# Shaping a minibinder against VapC26

The starting design was a 92-residue helical minibinder set against ribonuclease VapC26 from Mycobacterium tuberculosis. All structures here were computational predictions, and every outcome was calculated from the modelled interface rather than measured.

Target sequence: MIIDTSALLAYFDAAEPDHAAVSECIDSSADALVVSPYVVAELDYLVATRVGVDAELAVLRELAGGAWELANCGAAEIEQAARIVTKYQDQRIGIADAANVVLADRYRTRTILTLDRRHFSALRPIGGGRFTVIP

Starting design: GYPDLSEAIRFYNALYEKYADNHDAYFAILAELARAEPGNFNALRRAVGFARRHPEFKERARELVRERIAAAKSDELREGLEEIEERLDERR

The binder's third helix lay at the center of the interface. Its F41, N42 and R45 met the target around D27 to A30, while its R46 and R52 formed salt bridges with target E62 and E69. On one side, the binder's N-terminal loop and first helix covered target F12. On the other, its fifth helix rested against target A30.

## Round 1

The first mutations were R45→Y and R87→K. In helix 3, R45 had hydrogen-bonded to the backbone of target I26 and S29, and in helix 5, R87 had paired with target E69.

Predicted affinity was essentially unchanged, so the starting design remained the parent. Y45 bonded to the target backbone from S29 to D31 and K87 kept the salt bridge, suggesting that each did much the same job as its predecessor.

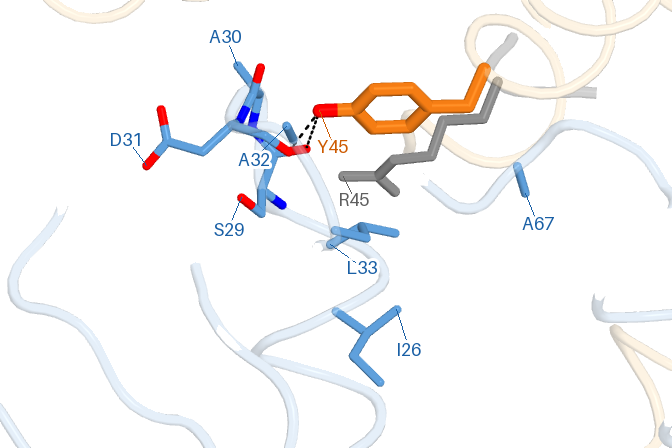
R45→Y beside target S29, A30, D31 and L33, with the old side chain gray, the new one orange and target residues blue. The close-ups each come from a single predicted structure, whose polar contacts are dashed; the text goes by what most predictions agree on, which may be fewer bonds.

## Round 2

D4→R in the N-terminal loop came with E83→I in helix 5. Both original carboxylates had sat near like charges, binder D4 beside target D13 and binder E83 beside target D31.

Predicted binding was stronger, and this design became the parent. R4 formed a salt bridge with target D13 and kept the backbone bond to target A14, while I83 had no stable partner. Relief of charge repulsion was the likely benefit, though the two sites' shares could not be separated.

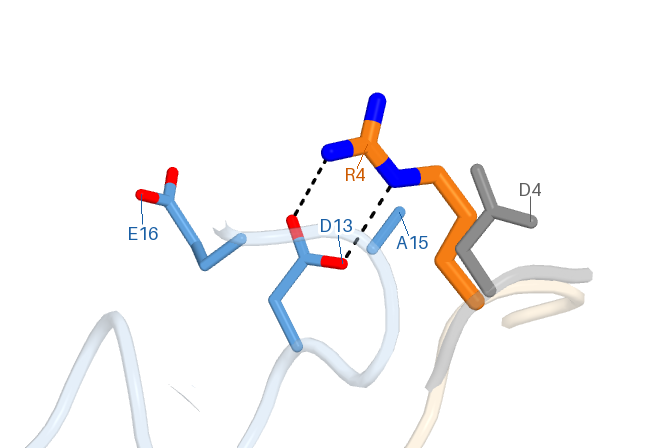
D4→R near target D13, A15 and E16.

## Round 3

This round combined Y2→F, N40→Q, R53→L and G80→A. Y2 had rested on target V51 and A55, and R53 had bonded to the backbone of target G65. N40 and G80 had only grazed target D27 and A30, respectively.

Predicted affinity held level, and the parent stayed. F2 lay against target D54 and A55, L53 exchanged the hydrogen bond for contact with target G66, and the other two remained marginal. These small trades may have balanced out.

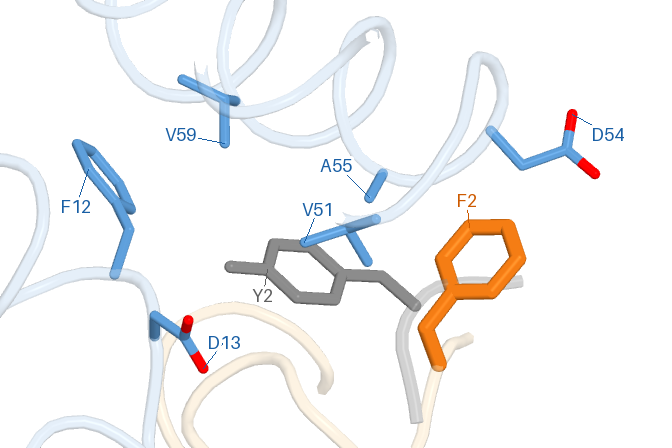
Y2→F beside target V51, D54 and A55.

## Round 4

I29→V in helix 2 and F50→L in helix 3 trimmed two hydrophobic binder residues, neither in sustained contact with the target.

There was no appreciable change in predicted binding, and neither mutation was kept. The smaller side chains also stayed off the interface, which probably explained their limited effect.

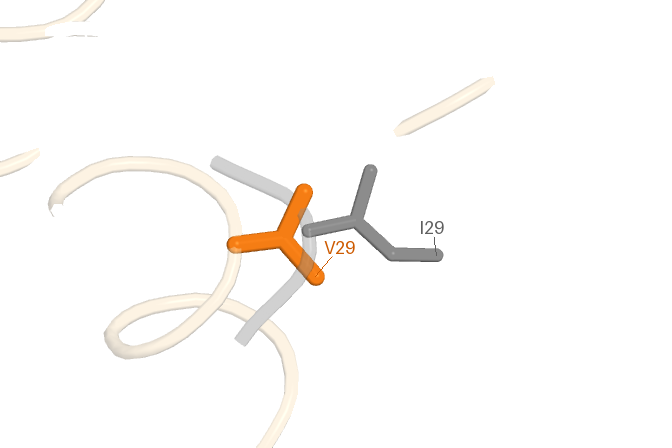
I29→V in the binder, with no target residue near enough to draw.

## Round 5

Next came P3→E and R53→K. The loop proline had no regular target partner, whereas R53 had leaned on target G65 and bonded to its backbone.

Predicted affinity rose, and both mutations were carried forward. K53 bonded to the backbone of target A64. E3 made no lasting contact, but binder G1 gained a backbone bond to target V51 and binder Y2 shifted toward target D54 and A58. Removing proline may have let the loop resettle, although neither mutation was tested alone.

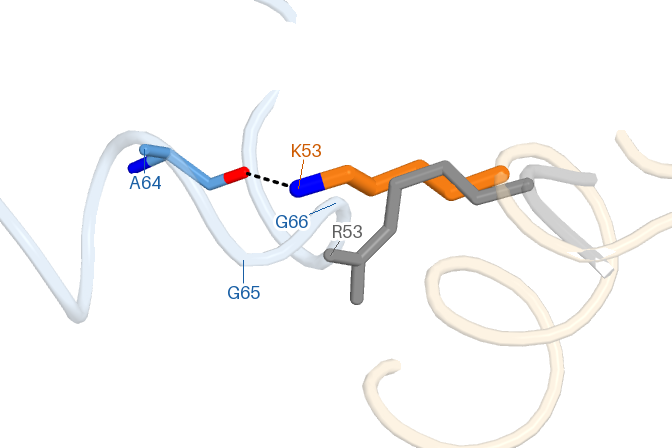
R53→K next to target A64, G65 and G66.

## Round 6

I9→V and Y16→R in helix 1 were joined by N22→D in a loop and G80→N in helix 5. I9 had touched target Y11, F12 and E62, G80 had skimmed target A30, and the others had no consistent contacts.

A slight increase in predicted affinity made this the new parent. V9 still met target F12 and E62, N80 settled against target A30, R16 just reached target R61 and E62, and D22 stayed clear. Extra packing or a positive charge near target E62 could have supplied the gain.

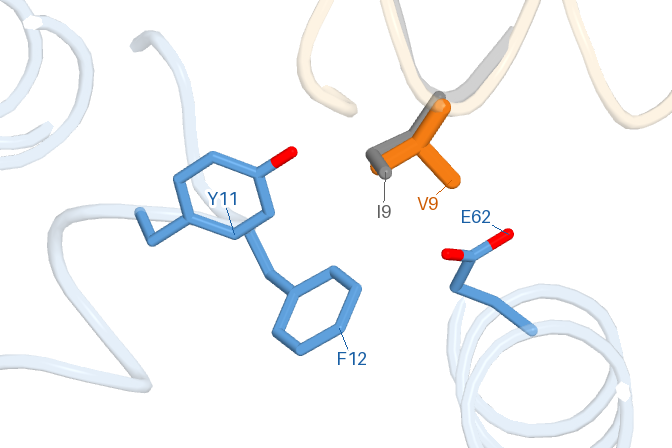
I9→V against target Y11, F12 and E62.

## Round 7

The mutations were N40→H, in the loop before helix 3, and K53→S. N40 had brushed target D27, while K53 had bonded to the backbone of target A64 and touched target G65.

Predicted binding was slightly stronger, and both were adopted. H40 hydrogen-bonded to target E24 and lay against target D27 and S28, whereas S53 lost contact. Binder N13 and R16 also gained backbone partners along the target helix from A58 to E62, so the benefit may have come from either region.

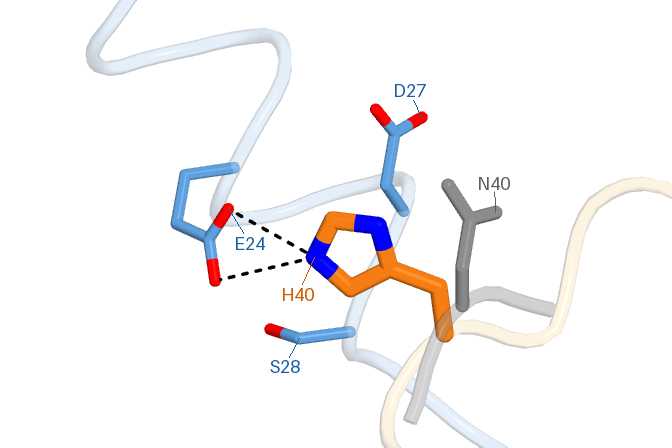
N40→H beside target E24, D27 and S28.

## Round 8

G1→M, S6→Q, F41→T and R87→Y were made together. G1 had scarcely reached target V51, S6 had held target F12, F41 had covered target S28 to A30, and R87 had by now moved onto target A32.

Predicted affinity fell sharply, and the parent was retained. M1 met target V51, Q6 bonded to target Y11, and Y87 bonded to target E69. T41 made hydrogen bonds to the target backbone but lost the ring's packing. That loss was a plausible cause, though it was not isolated.

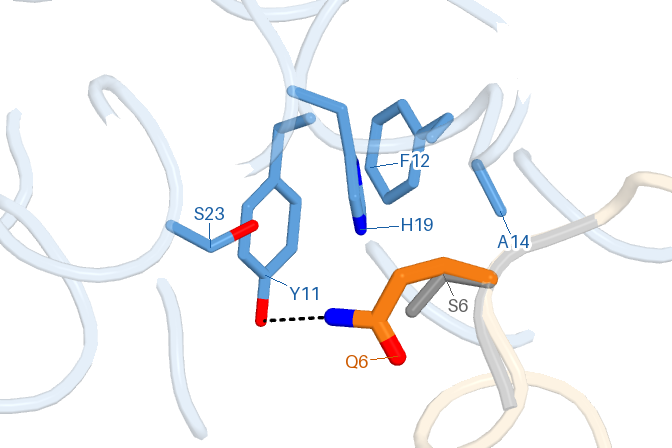
S6→Q among target Y11, F12 and H19.

## Round 9

This round introduced Y2→L, R4→S, N42→T and R87→Q. In that order, the original residues had contacted target D54, D13, D27 and A32.

With predicted affinity about the same, the set was not kept. S4 and T42 hydrogen-bonded to target D13 and D27, respectively, L2 touched target D54 and A55, and Q87 bonded to the backbone of target A30. A neutral hydrogen bond apparently could stand in for the salt bridge at binder position 4.

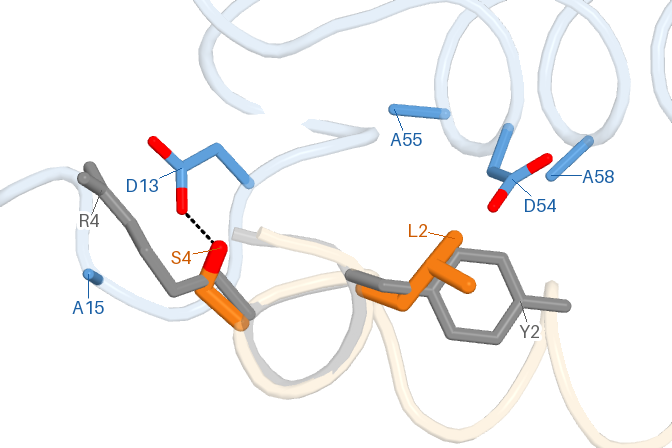
R4→S and Y2→L near target D13, A15, D54 and A55.

## Round 10

R4→K was paired with V9→W. R4 had engaged target D13, A14 and A15, and V9 had sat against target Y11, F12 and E62.

Predicted binding hardly moved, leaving the parent in place. W9 extended its reach to target A58, but K4 had no persistent contact and binder S6 let go of target F12. Added packing from the large ring may have offset a looser loop.

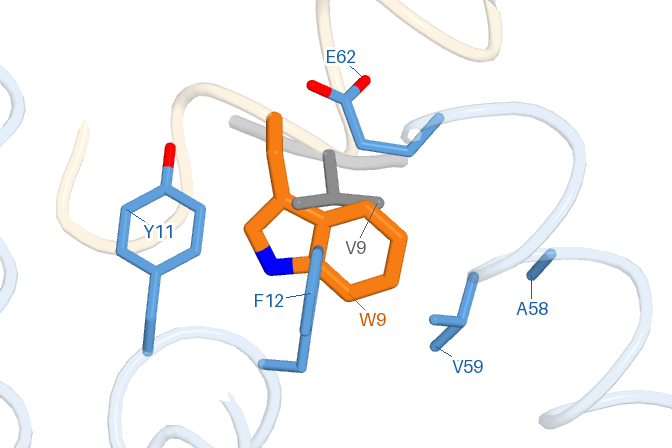
V9→W beside target Y11, F12, A58 and E62.

## Round 11

H40→Q and F41→R altered neighbors at the start of helix 3. H40 had bonded to target E24, while F41 had covered target S28 to A30 and shared a backbone bond with target D27.

Predicted binding was much weaker, and both were dropped. Q40 only grazed target D27, and R41 bonded to the backbone of target S28 without preserving the phenylalanine's contacts. Glutamine at binder position 40 had been tolerated in round 3, so suspicion again fell on losing F41.

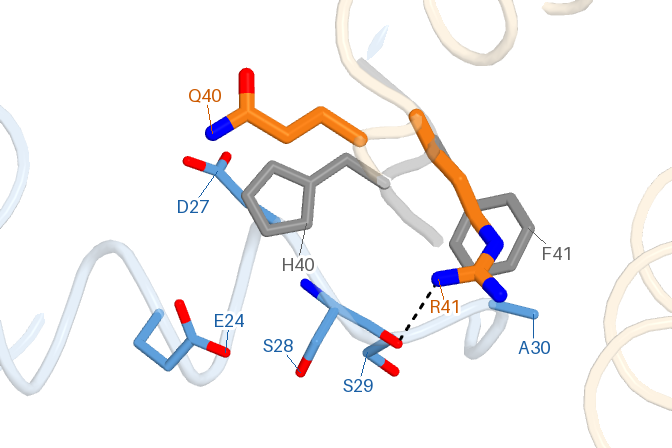
F41→R and H40→Q facing target E24 and D27 to A30.

## Round 12

Here the mutations were R4→F and I84→L. R4 had formed the salt bridge with target D13, and I84 in helix 5 had pressed against target A30.

Predicted affinity decreased, so the parent stood. F4 reached a hydrophobic patch including target L9, F12, V47 and V59, but the salt bridge vanished. L84 hardly met target A30, and binder N80 and R87 lost their packing too. These losses may have outweighed the new nonpolar contacts.

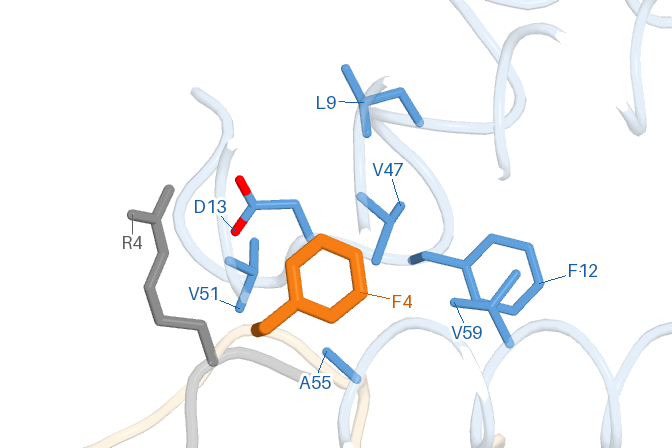
R4→F among target L9, F12, D13, V47 and V59.

## Round 13

Y2→F and R4→S accompanied two reversions, H40→N and N80→G. The outgoing residues had contacted target D54, D13, E24 and A30, respectively.

The combination left predicted affinity about level and was not adopted. F2 met target A55 and A58, and S4 again bonded to target D13. N40 and G80 made only glancing contact, suggesting that binder H40 and N80 were modest or replaceable contributors.

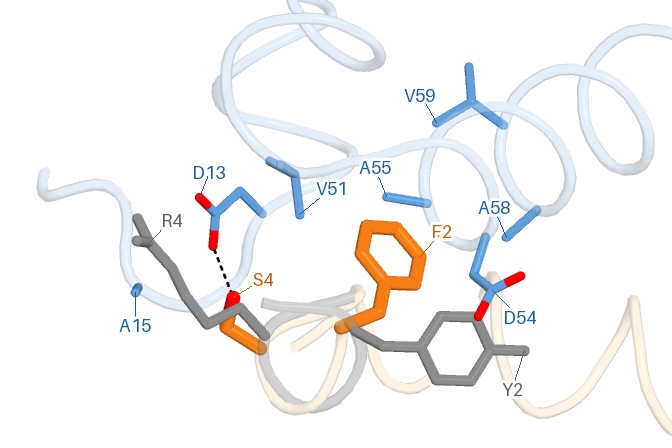
R4→S and Y2→F near target D13, A15, A55 and A58.

## Round 14

N13→E and R16→V both lay in helix 1. Binder N13 had bonded to the backbone of target A58 and E62. Binder R16 had bonded to the backbone of target R61 and paired with target E62.

The pair was expected to reduce affinity and was discarded. E13 found a salt bridge with target R61, but V16 lost contact and those backbone bonds disappeared. Removing hydrogen-bond donors while adding negative charge near target E62 probably cost more than the new bridge returned.

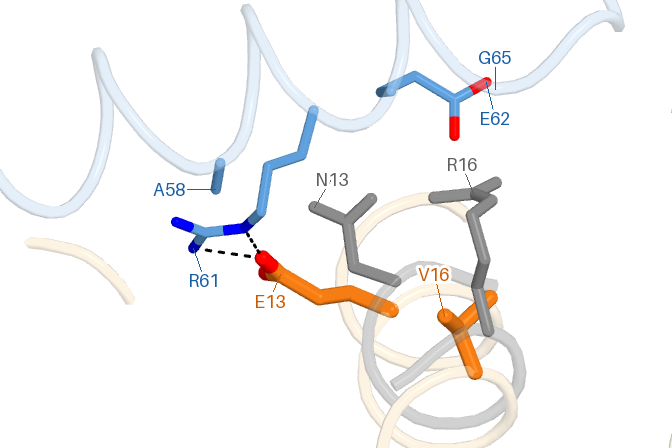
N13→E and R16→V opposite target A58, R61, E62 and G65.

## Round 15

R4→L was combined with Y26→L in helix 2. Binder R4 had paired with target D13, while binder Y26 had only brushed target G65.

Predicted affinity fell, and the parent was kept. L4 reached target F12, V47, A55 and V59, and L26 had no stable contact. As in round 12, the salt bridge disappeared and binder S6 lost its packing against target F12. A hydrophobic residue at binder position 4 may have pulled the loop out of place, though neither round isolated it.

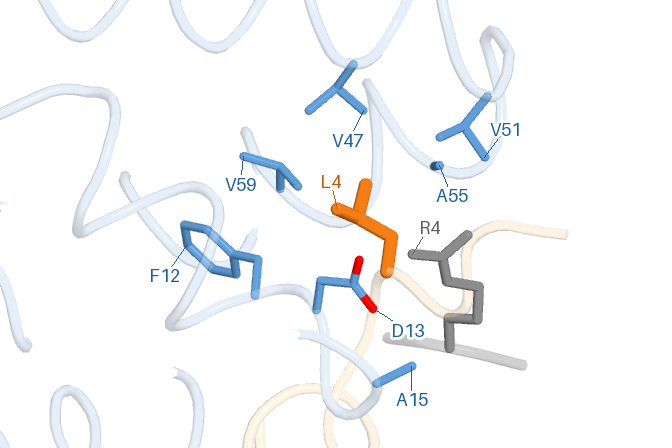
R4→L beside target F12, D13, V47 and V59.

## The resulting design and what the target favored

The best design came from round 7, with far stronger predicted binding than the start and a confidently modelled interface. It carried P3→E, D4→R, I9→V, Y16→R, N22→D, N40→H, R53→S, G80→N and E83→I.

Final design: GYERLSEAVRFYNALREKYADDHDAYFAILAELARAEPGHFNALRRAVGFARSHPEFKERARELVRERIAAAKSDELRENLEIIEERLDERR

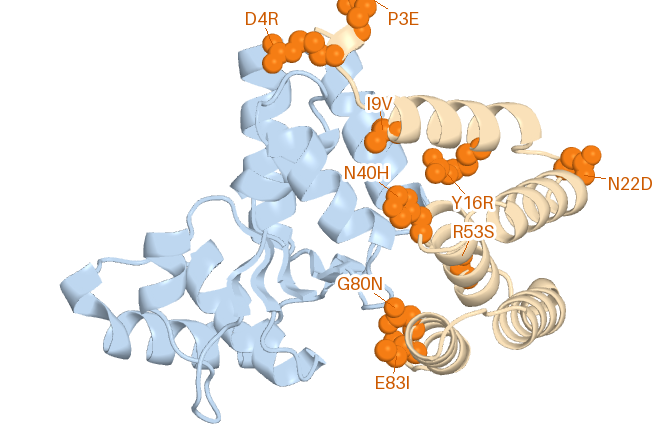
The final complex, with the target pale blue, the binder pale orange and side chains that differ from the start as orange spheres.

The predictions favored a binder that met this acidic surface with positive charges and hydrogen-bond donors. Binder R16 and R46 paired with target E62, and binder R52 with target E69, although R46 and R52 were never varied. Donors at binder positions 13 and 45 engaged exposed target backbone, and a small polar residue at 42 bonded to target D27.

For packing, they favored phenylalanine at binder position 41 over target S28 to A30, a hydrophobic residue at binder position 9 against target F12, and helix 5 close to target A30. Binder position 4 suited arginine or serine beside target D13.

The changes to avoid, all inferred from combined mutations, were acids near target D13 and D31, large hydrophobic residues at binder position 4, loss of the donors at binder positions 13 and 16, and above all a polar or charged replacement for binder F41.